Designing a Helical Minibinder against Betabaculovirus ORF16

A lone tyrosine, the only one in the chain, lies among the leucines, methionines and charged residues of the helical site on Betabaculovirus ORF16 considered here. The starting design, a 91-residue minibinder, lays its second and third helices across this surface. Every structure described is a prediction, and every verdict on binding is computed from those structures rather than measured.

Target sequence: MDPRQQRPSLNKFNKLPLADQLTMINCMKSDMIKVTTRHERLARIEKHPEATQHKLRVLRETYLLALADMV

Starting binder sequence: EEEIIRRYRRAVRRIPSGSDDSLSRLLLIFLDIATDIIMEAKRRGASREYKERLRELFEERLDRLIEMIEQGDPESARRFLRRFLDEFEEQ

Predicted structure:
Amino acid sequence: MDPRQQRPSLNKFNKLPLADQLTMINCMKSDMIKVTTRHERLARIEKHPEATQHKLRVLRETYLLALADMV
Amino acid sequence: EEEIIRRYRRAVRRIPSGSDDSLSRLLLIFLDIATDIIMEAKRRGASREYKERLRELFEERLDRLIEMIEQGDPESARRFLRRFLDEFEEQ
């Protein structure tokens, strides 16, 4: 695991004003919802959604790192 | 925090069974709960240790929810989120 590749942007995240932090958090939520909606659609038509699963896991990691910086 | 829990419990009840977007709606509710609770704890000056325990809880619970999303199991996800909200009420 190498979380350092993502930490430089999250280090800057901690220094942003709260309003900017919340804006970025809302964007991360929206991205996760979009990927999940696509996953639900692909699963219904029996397509293999491996790429959306991977993307969801990447977005989950970014969201959790941002949440940790707000703590 | 009690007001946050009541609002989100109502939101979960309003998602129709068998809805084509149940999983994405449930995920949105979870993410909003986690954000709102962390922000409330920060606003009231809760200890860093308490906020870190909340973050760890949300990480573990989000991992569980993502597994259910990957499995395409909206009924398990709904029950999971209902139980998650009950955990906060028990405190």
């Amino acid at each position: 695991m190498d979380p350092r590749q993502q930490r430089p942007s999250l280090n800057k995240f901690n220094k942003l004003p709260l309003a900017d932090q919340l804006t970025m958090i809302n964007c991360m939520k929206s991205d996760m919802i979009k990927v999940t909606t696509r996953h639900e659609r692909l699963a219904r038509i029996e397509k293999h959604p491996e790429a959306t699963q991977h993307k969801l896991r990447v977005l989950r990691e970014t969201y959790l790192l941002a949440l940790a910086d707000m703590v | 925090e009690e007001e946050i829990i009541r609002r989100y419990r109502r939101a979960v009840r309003r998602i129709p069974s068998g809805s084509d977007d149940s999983l994405s709606r449930l995920l949105l509710i979870f993410l909003d709960i986690a954000t709102d609770i962390i922000m409330e704890a920060k606003r009231r000056g809760a200890s860093r240790e308490y906020k870190e325990r909340l973050r760890e809880l949300f990480e573990e619970r989000l991992d569980r929810l993502i597994e259910m999303i990957e499995q395409g199991d909206p009924e398990s996800a709904r029950r999971f989120l209902r139980r998650f909200l009950d955990e906060f009420e028990e405190q």

In the starting model, binder Leu31 rests against this tyrosine, the target's Tyr63, and the beginning of the binder's second helix hydrogen bonds to target Glu40. Along the third helix, nonpolar contacts are interspersed with salt bridges to target Arg57 and Arg60. Mutations are always in the binder, and each candidate is made from and compared with the baseline, the best design up to that point.

1. Leu23 to Val and Ala34 to Gln, both in the second helix, give a poorer predicted binder. Leu23 lies against target Glu40 and hydrogen bonds to it through the backbone, while Ala34 only grazes target Tyr63. The candidate cannot be placed reliably on the target. Valine's low helix propensity or glutamine's polar bulk could be responsible.

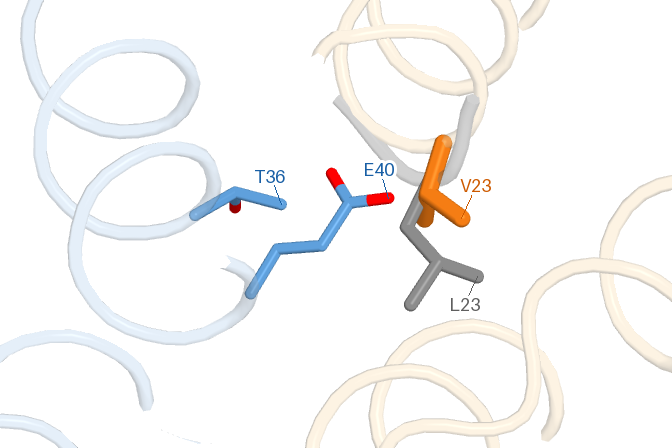
Leu23 to Val beside target Thr36 and Glu40, with the old side chain in gray, the new one in orange and target residues in blue. The close-ups each come from a single predicted structure, whose polar contacts are dashed; only those that persist from model to model count as bonds in the text.

2. With Asp21 to Lys in the loop before the second helix and Ala34 to Ile, the modelled interaction gets weaker. Lysine, like the aspartate, hardly reaches target Glu40. Isoleucine settles against target Tyr63 and Leu67, while binder Ile66 loses contact with target Arg57. The added nonpolar contact does not yield a better design, although the two mutations cannot be judged separately.

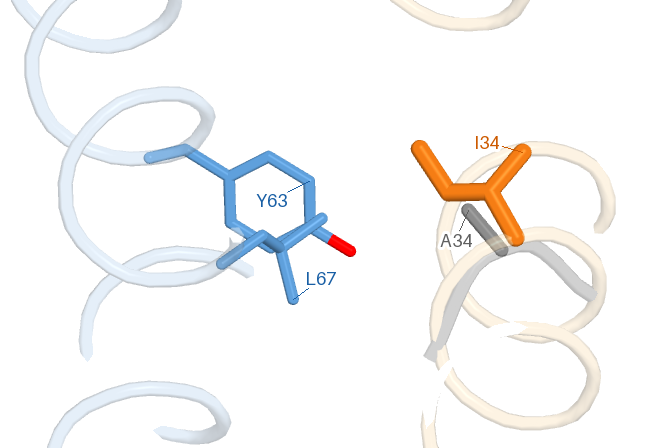
Ala34 to Ile, with target Tyr63 and Leu67.

3. Leu31 to Phe in the second helix and Glu70 to Leu in the third sharply decrease predicted affinity. In the baseline, Leu31 fits among target Lys29, Met32 and Tyr63, and Glu70 forms a salt bridge with target Arg57. No dependable arrangement emerges for the candidate. A rigid ring may crowd the first site, and leucine cannot supply the charge at the second.

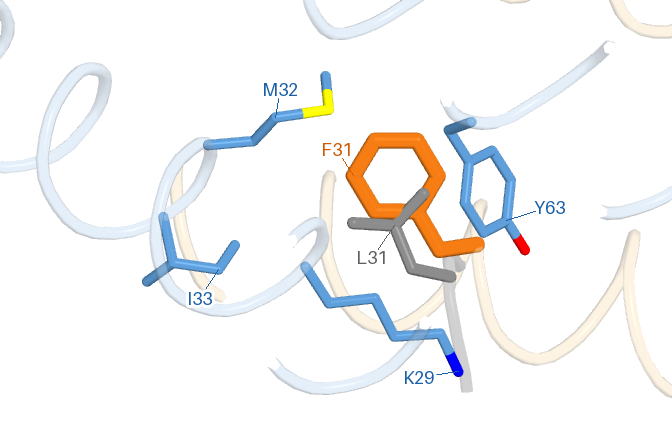
Leu31 to Phe among target Lys29, Met32, Ile33 and Tyr63.

4. Asp63 to Tyr, in the third helix, is predicted to bind far better. The aspartate's salt bridge with target Arg60 gives way to a ring that lies against Arg60 and Leu64, with a hydrogen bond to target Glu61. Tyrosine plausibly suits this patch because it covers a leucine and the aliphatic stem of an arginine while still offering a polar tip. The gain comes even though binder Glu59 also loses its salt bridge to Arg60. This candidate becomes the baseline.

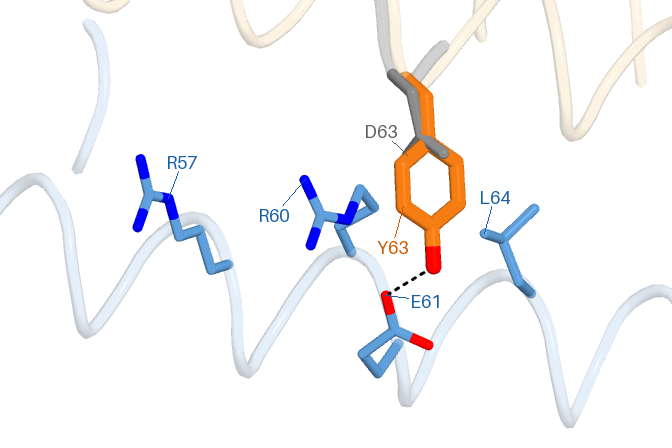
Asp63 to Tyr, with target Arg57, Arg60, Glu61 and Leu64.

5. Arg7 to Leu, in the first helix, makes the modelled interaction much weaker. Neither side chain keeps any lasting contact with the target. Elsewhere, binder Asp20 stops resting on target Arg44, and binder Ser24 loses backbone-mediated hydrogen bonds with target Thr37 and Glu40. The effect appears indirect, perhaps through the binder's own fold, and local contacts do not explain it.

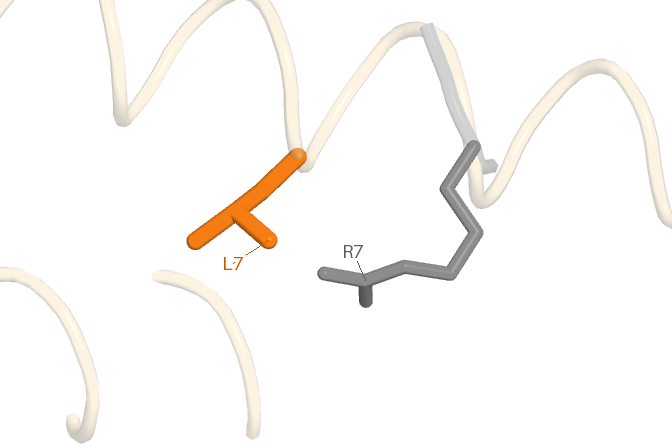
Arg7 to Leu, with the old binder laid onto the new pose and no target residue near enough to be drawn.

6. Leu27 to Met, in the second helix, produces a much poorer predicted binder. Both residues contact target Met32 and Ile33. Binder Leu62 now also reaches Met32, and binder Thr35 loses its hydrogen bond to target Lys29. These modest shifts hardly account for so large a drop; branched leucine may simply fill this nonpolar spot better than flexible methionine.

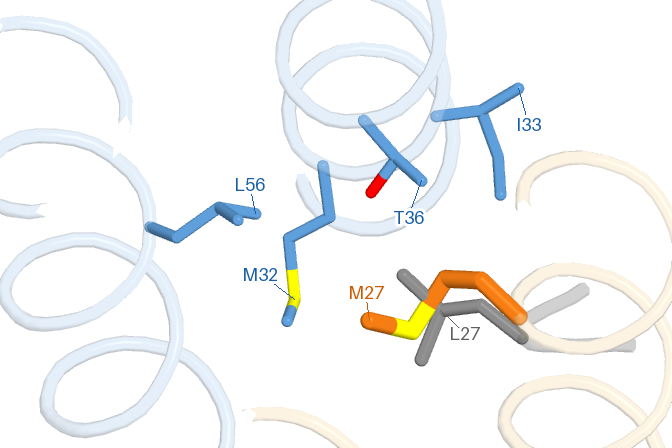
Leu27 to Met, with target Met32, Ile33, Thr36 and Leu56.

7. After Ser24 to Gln in the second helix and Lys51 to Leu in the third, the design is predicted to bind far worse. Ser24 hydrogen bonds to target Thr37 and Glu40, whereas Lys51 merely brushes target Val71. The candidate's placement is too uncertain to read new contacts. Glutamine may be too long for serine's close-range bonds, though that mutation is not isolated.

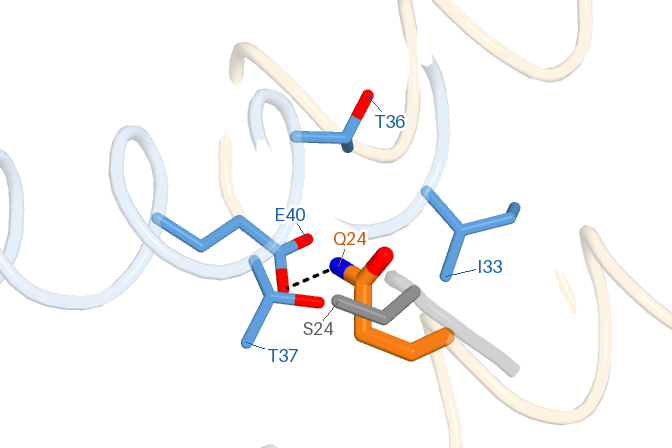
Ser24 to Gln near target Ile33, Thr36, Thr37 and Glu40.

8. Ser22 to Thr at the start of the second helix and Arg48 to Gly in the third increase predicted affinity. Ser22 is only marginally in contact with target Glu40, but Thr22 makes a backbone hydrogen bond to it. Position 48 gives up a faint contact with target Val71. Threonine may help present the helix's free amide groups to the carboxylate, although either mutation could supply the gain. Both are carried forward.

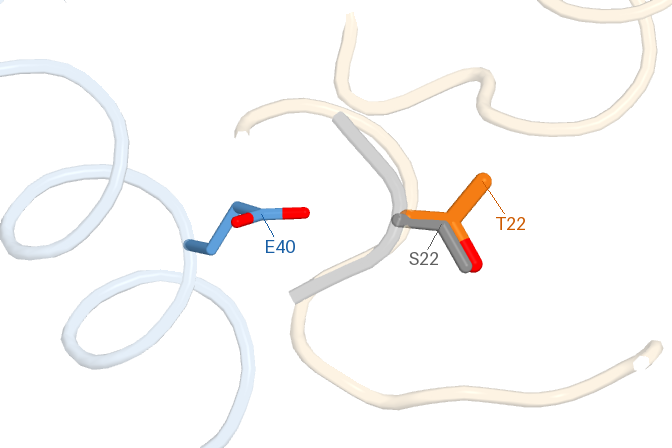
Ser22 to Thr beside target Glu40.

9. Glu70 to Tyr leaves the modelled interaction far weaker. The tyrosine lies against target Gln53 and Leu56 and hydrogen bonds to the Gln53 backbone, but the salt bridge with target Arg57 and a backbone hydrogen bond to target His39 disappear. Together with the earlier candidate carrying leucine here, this suggests that a negative charge opposite Arg57 is worth more than nonpolar bulk.

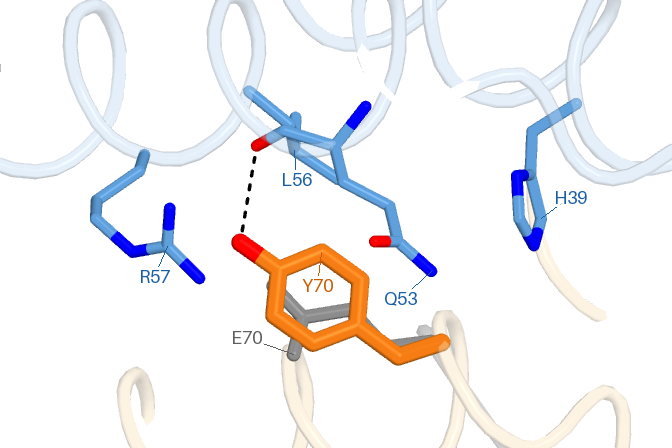
Glu70 to Tyr, with target His39, Gln53, Leu56 and Arg57.

10. Asp20 to Ala in the loop, Leu31 to Val, Thr35 to Asp in the second helix and Glu70 to Gln together cause a large decrease in predicted affinity. The mutations remove the charges paired with target Arg44 and Arg57, shorten the side chain against target Met32 and Tyr63, and replace a hydrogen-bond partner of target Lys29. The model finds no trustworthy binding geometry, and blame cannot be apportioned.

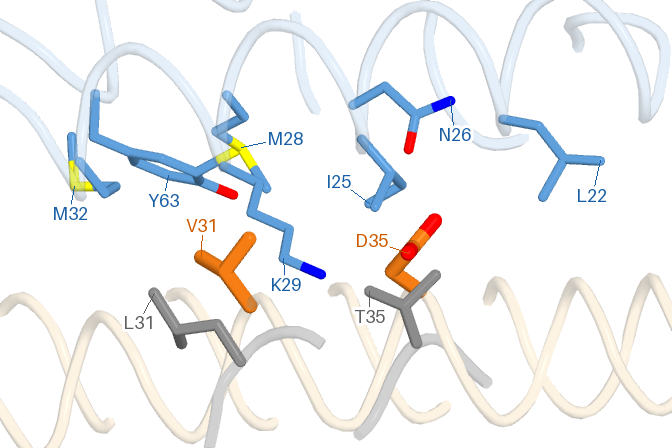
Leu31 to Val and Thr35 to Asp, with target residues including Lys29, Met32 and Tyr63.

11. Asp20 to Gly, Leu28 to Asn and Met39 to Phe in the second helix, and Glu60 to Ser in the third, give a better predicted binder. Phe39 keeps methionine's contacts with target Leu18 and Leu22 and extends to Gln21, Ile25 and Met70, a largely nonpolar patch. Binder Lys42 gains a hydrogen bond to target Asn14. Gly20 forfeits the salt bridge with target Arg44, Asn28 still touches target Ile33, and position 60 stays clear of the target. No single mutation can be credited, and all four enter the baseline.

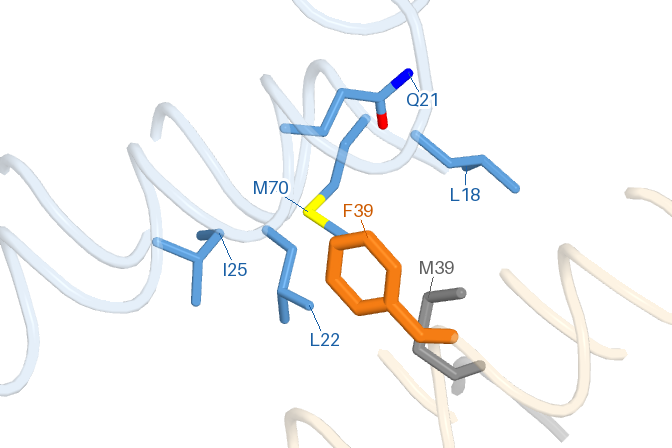
Met39 to Phe among target Leu18, Gln21, Leu22, Ile25 and Met70.

12. Glu52 to Asp, in the third helix, leaves predicted affinity essentially unchanged. Either side chain only skims target Val71, so shortening it while keeping the charge has little to disturb. The baseline retains glutamate.

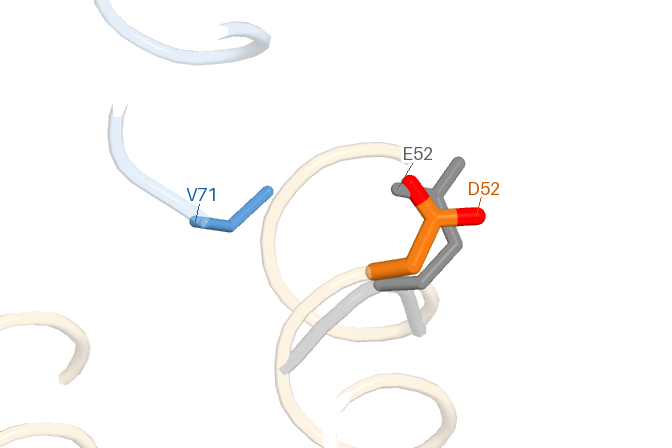
Glu52 to Asp near target Val71.

13. With Phe39 to Ala, the design is predicted to bind about as well as before. Alanine touches only target Leu22, and binder Lys42 loses its hydrogen bond to target Asn14. The ring's broad contact therefore seems dispensable, which cautions against attributing the previous gain to it. Phe39 stays in the baseline.

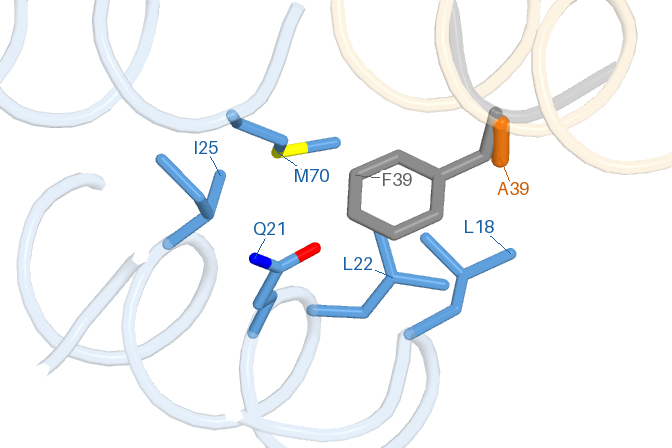
Phe39 to Ala, with target Leu18, Gln21, Leu22, Ile25 and Met70.

14. Ser24 to Ala, Asn28 to Arg and Asp32 to Asn, all in the second helix, combine with Tyr63 to Asn to weaken the modelled interaction. Ala24 keeps the backbone hydrogen bond to target Glu40 but lacks the hydroxyl's bond, and Arg28 still meets target Ile33. Asn32 exchanges a salt bridge with target Lys29 for a hydrogen bond, and Asn63 scarcely reaches target Arg60 and Leu64. Losing the binder's tyrosine is a likely contributor, given its earlier benefit alone.

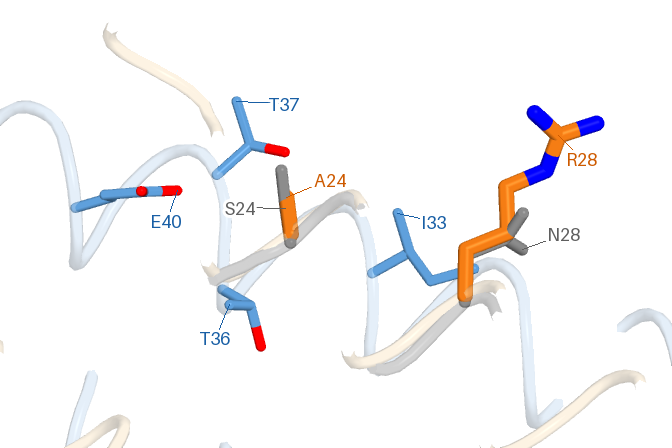
Ser24 to Ala and Asn28 to Arg, with target Ile33, Thr36, Thr37 and Glu40.

15. The candidate carrying Gly20 to Leu and Phe39 to Tyr is predicted to bind worse. Leu20 restores contact and a backbone hydrogen bond with target Arg44. Tyr39 retains only target Leu18 and Leu22, and binder Lys42 loses its hydrogen bonds to target Asn14 and Gln21. Since alanine is tolerated at position 39, reduced contact there is an insufficient explanation; a poorly accommodated hydroxyl or a less flexible loop may matter more.

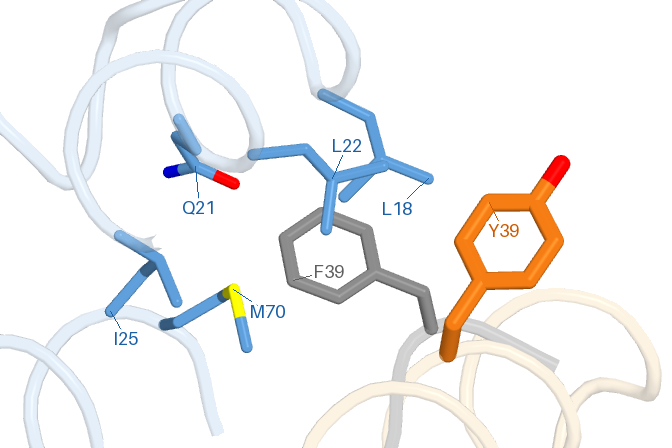
Phe39 to Tyr, with target Leu18, Gln21, Leu22, Ile25 and Met70.

16. Lys51 to Tyr decreases predicted affinity. Contact with target Val71, the last residue of the chain, is replaced by a hydrogen bond to the backbone of target Leu67. Binder Arg55 also leaves Val71, and binder Lys42 again loses its bonds to target Asn14 and Gln21. The bulky ring may unsettle this end of the interface.

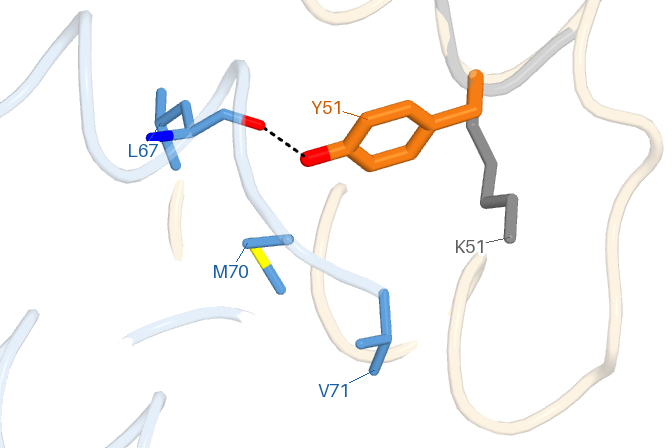
Lys51 to Tyr near target Leu67, Met70 and Val71.

17. Ile38 to Val, in the second helix, results in a poorer predicted binder. Both side chains contact target Leu67 and Met70, so the cause is not a missing partner. Valine is one carbon smaller and probably fills the nonpolar space less completely.

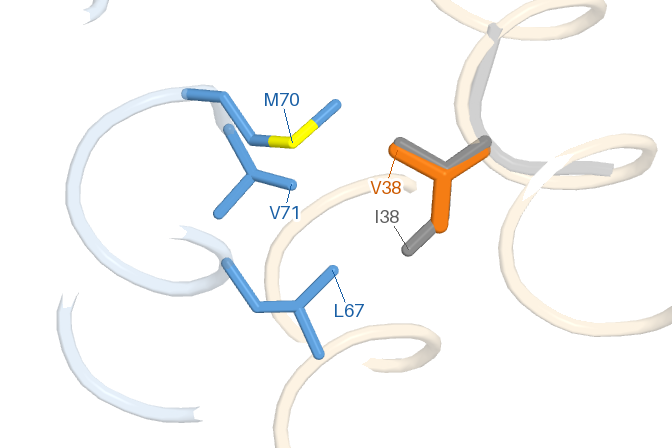
Ile38 to Val, with target Leu67, Met70 and Val71.

The best design overall is candidate 11, which has a confidently modelled interface and is predicted to bind far better than the start. It carries Asp20 to Gly, Ser22 to Thr, Leu28 to Asn, Met39 to Phe, Arg48 to Gly, Glu60 to Ser and Asp63 to Tyr.

Final binder sequence: EEEIIRRYRRAVRRIPSGSGDTLSRLLNIFLDIATDIIFEAKRRGASGEYKERLRELFESRLYRLIEMIEQGDPESARRFLRRFLDEFEEQ

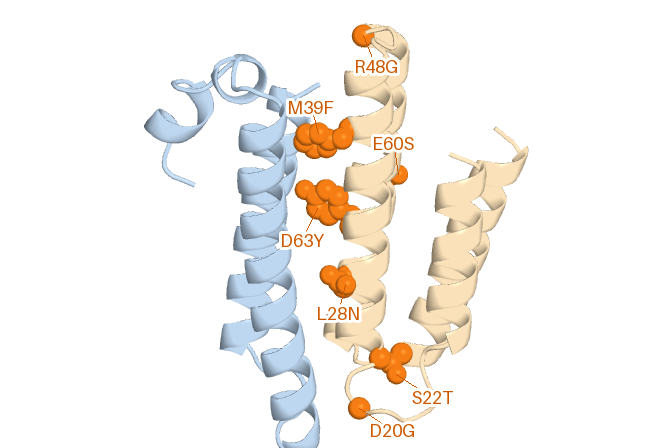
The whole final complex, with the target in pale blue, the binder in pale orange and side chains that differ from the start as orange spheres.

Against this target, the predictions favor branched aliphatic side chains along the binder's second helix: Leu27 on target Met32 and Ile33, Ile38 on target Leu67 and Met70 and, less directly established, Leu31 beside target Tyr63. On the third helix they favor tyrosine at position 63, covering target Arg60 and Leu64, and glutamate at position 70, facing target Arg57. The best model also places the small hydroxyl residues Thr22 and Ser24 at target Glu40, and Asp32 opposite target Lys29, although these are only varied alongside other mutations.

Binder position 39 accepts phenylalanine or alanine, and position 52 either acidic residue. The predictions argue against methionine at 27, valine at 38, tyrosine at 51 or 70, and leucine in place of Arg7, even though that residue lies away from the interface. They favor side chains whose shape and charge match the local target surface over those that merely add contact.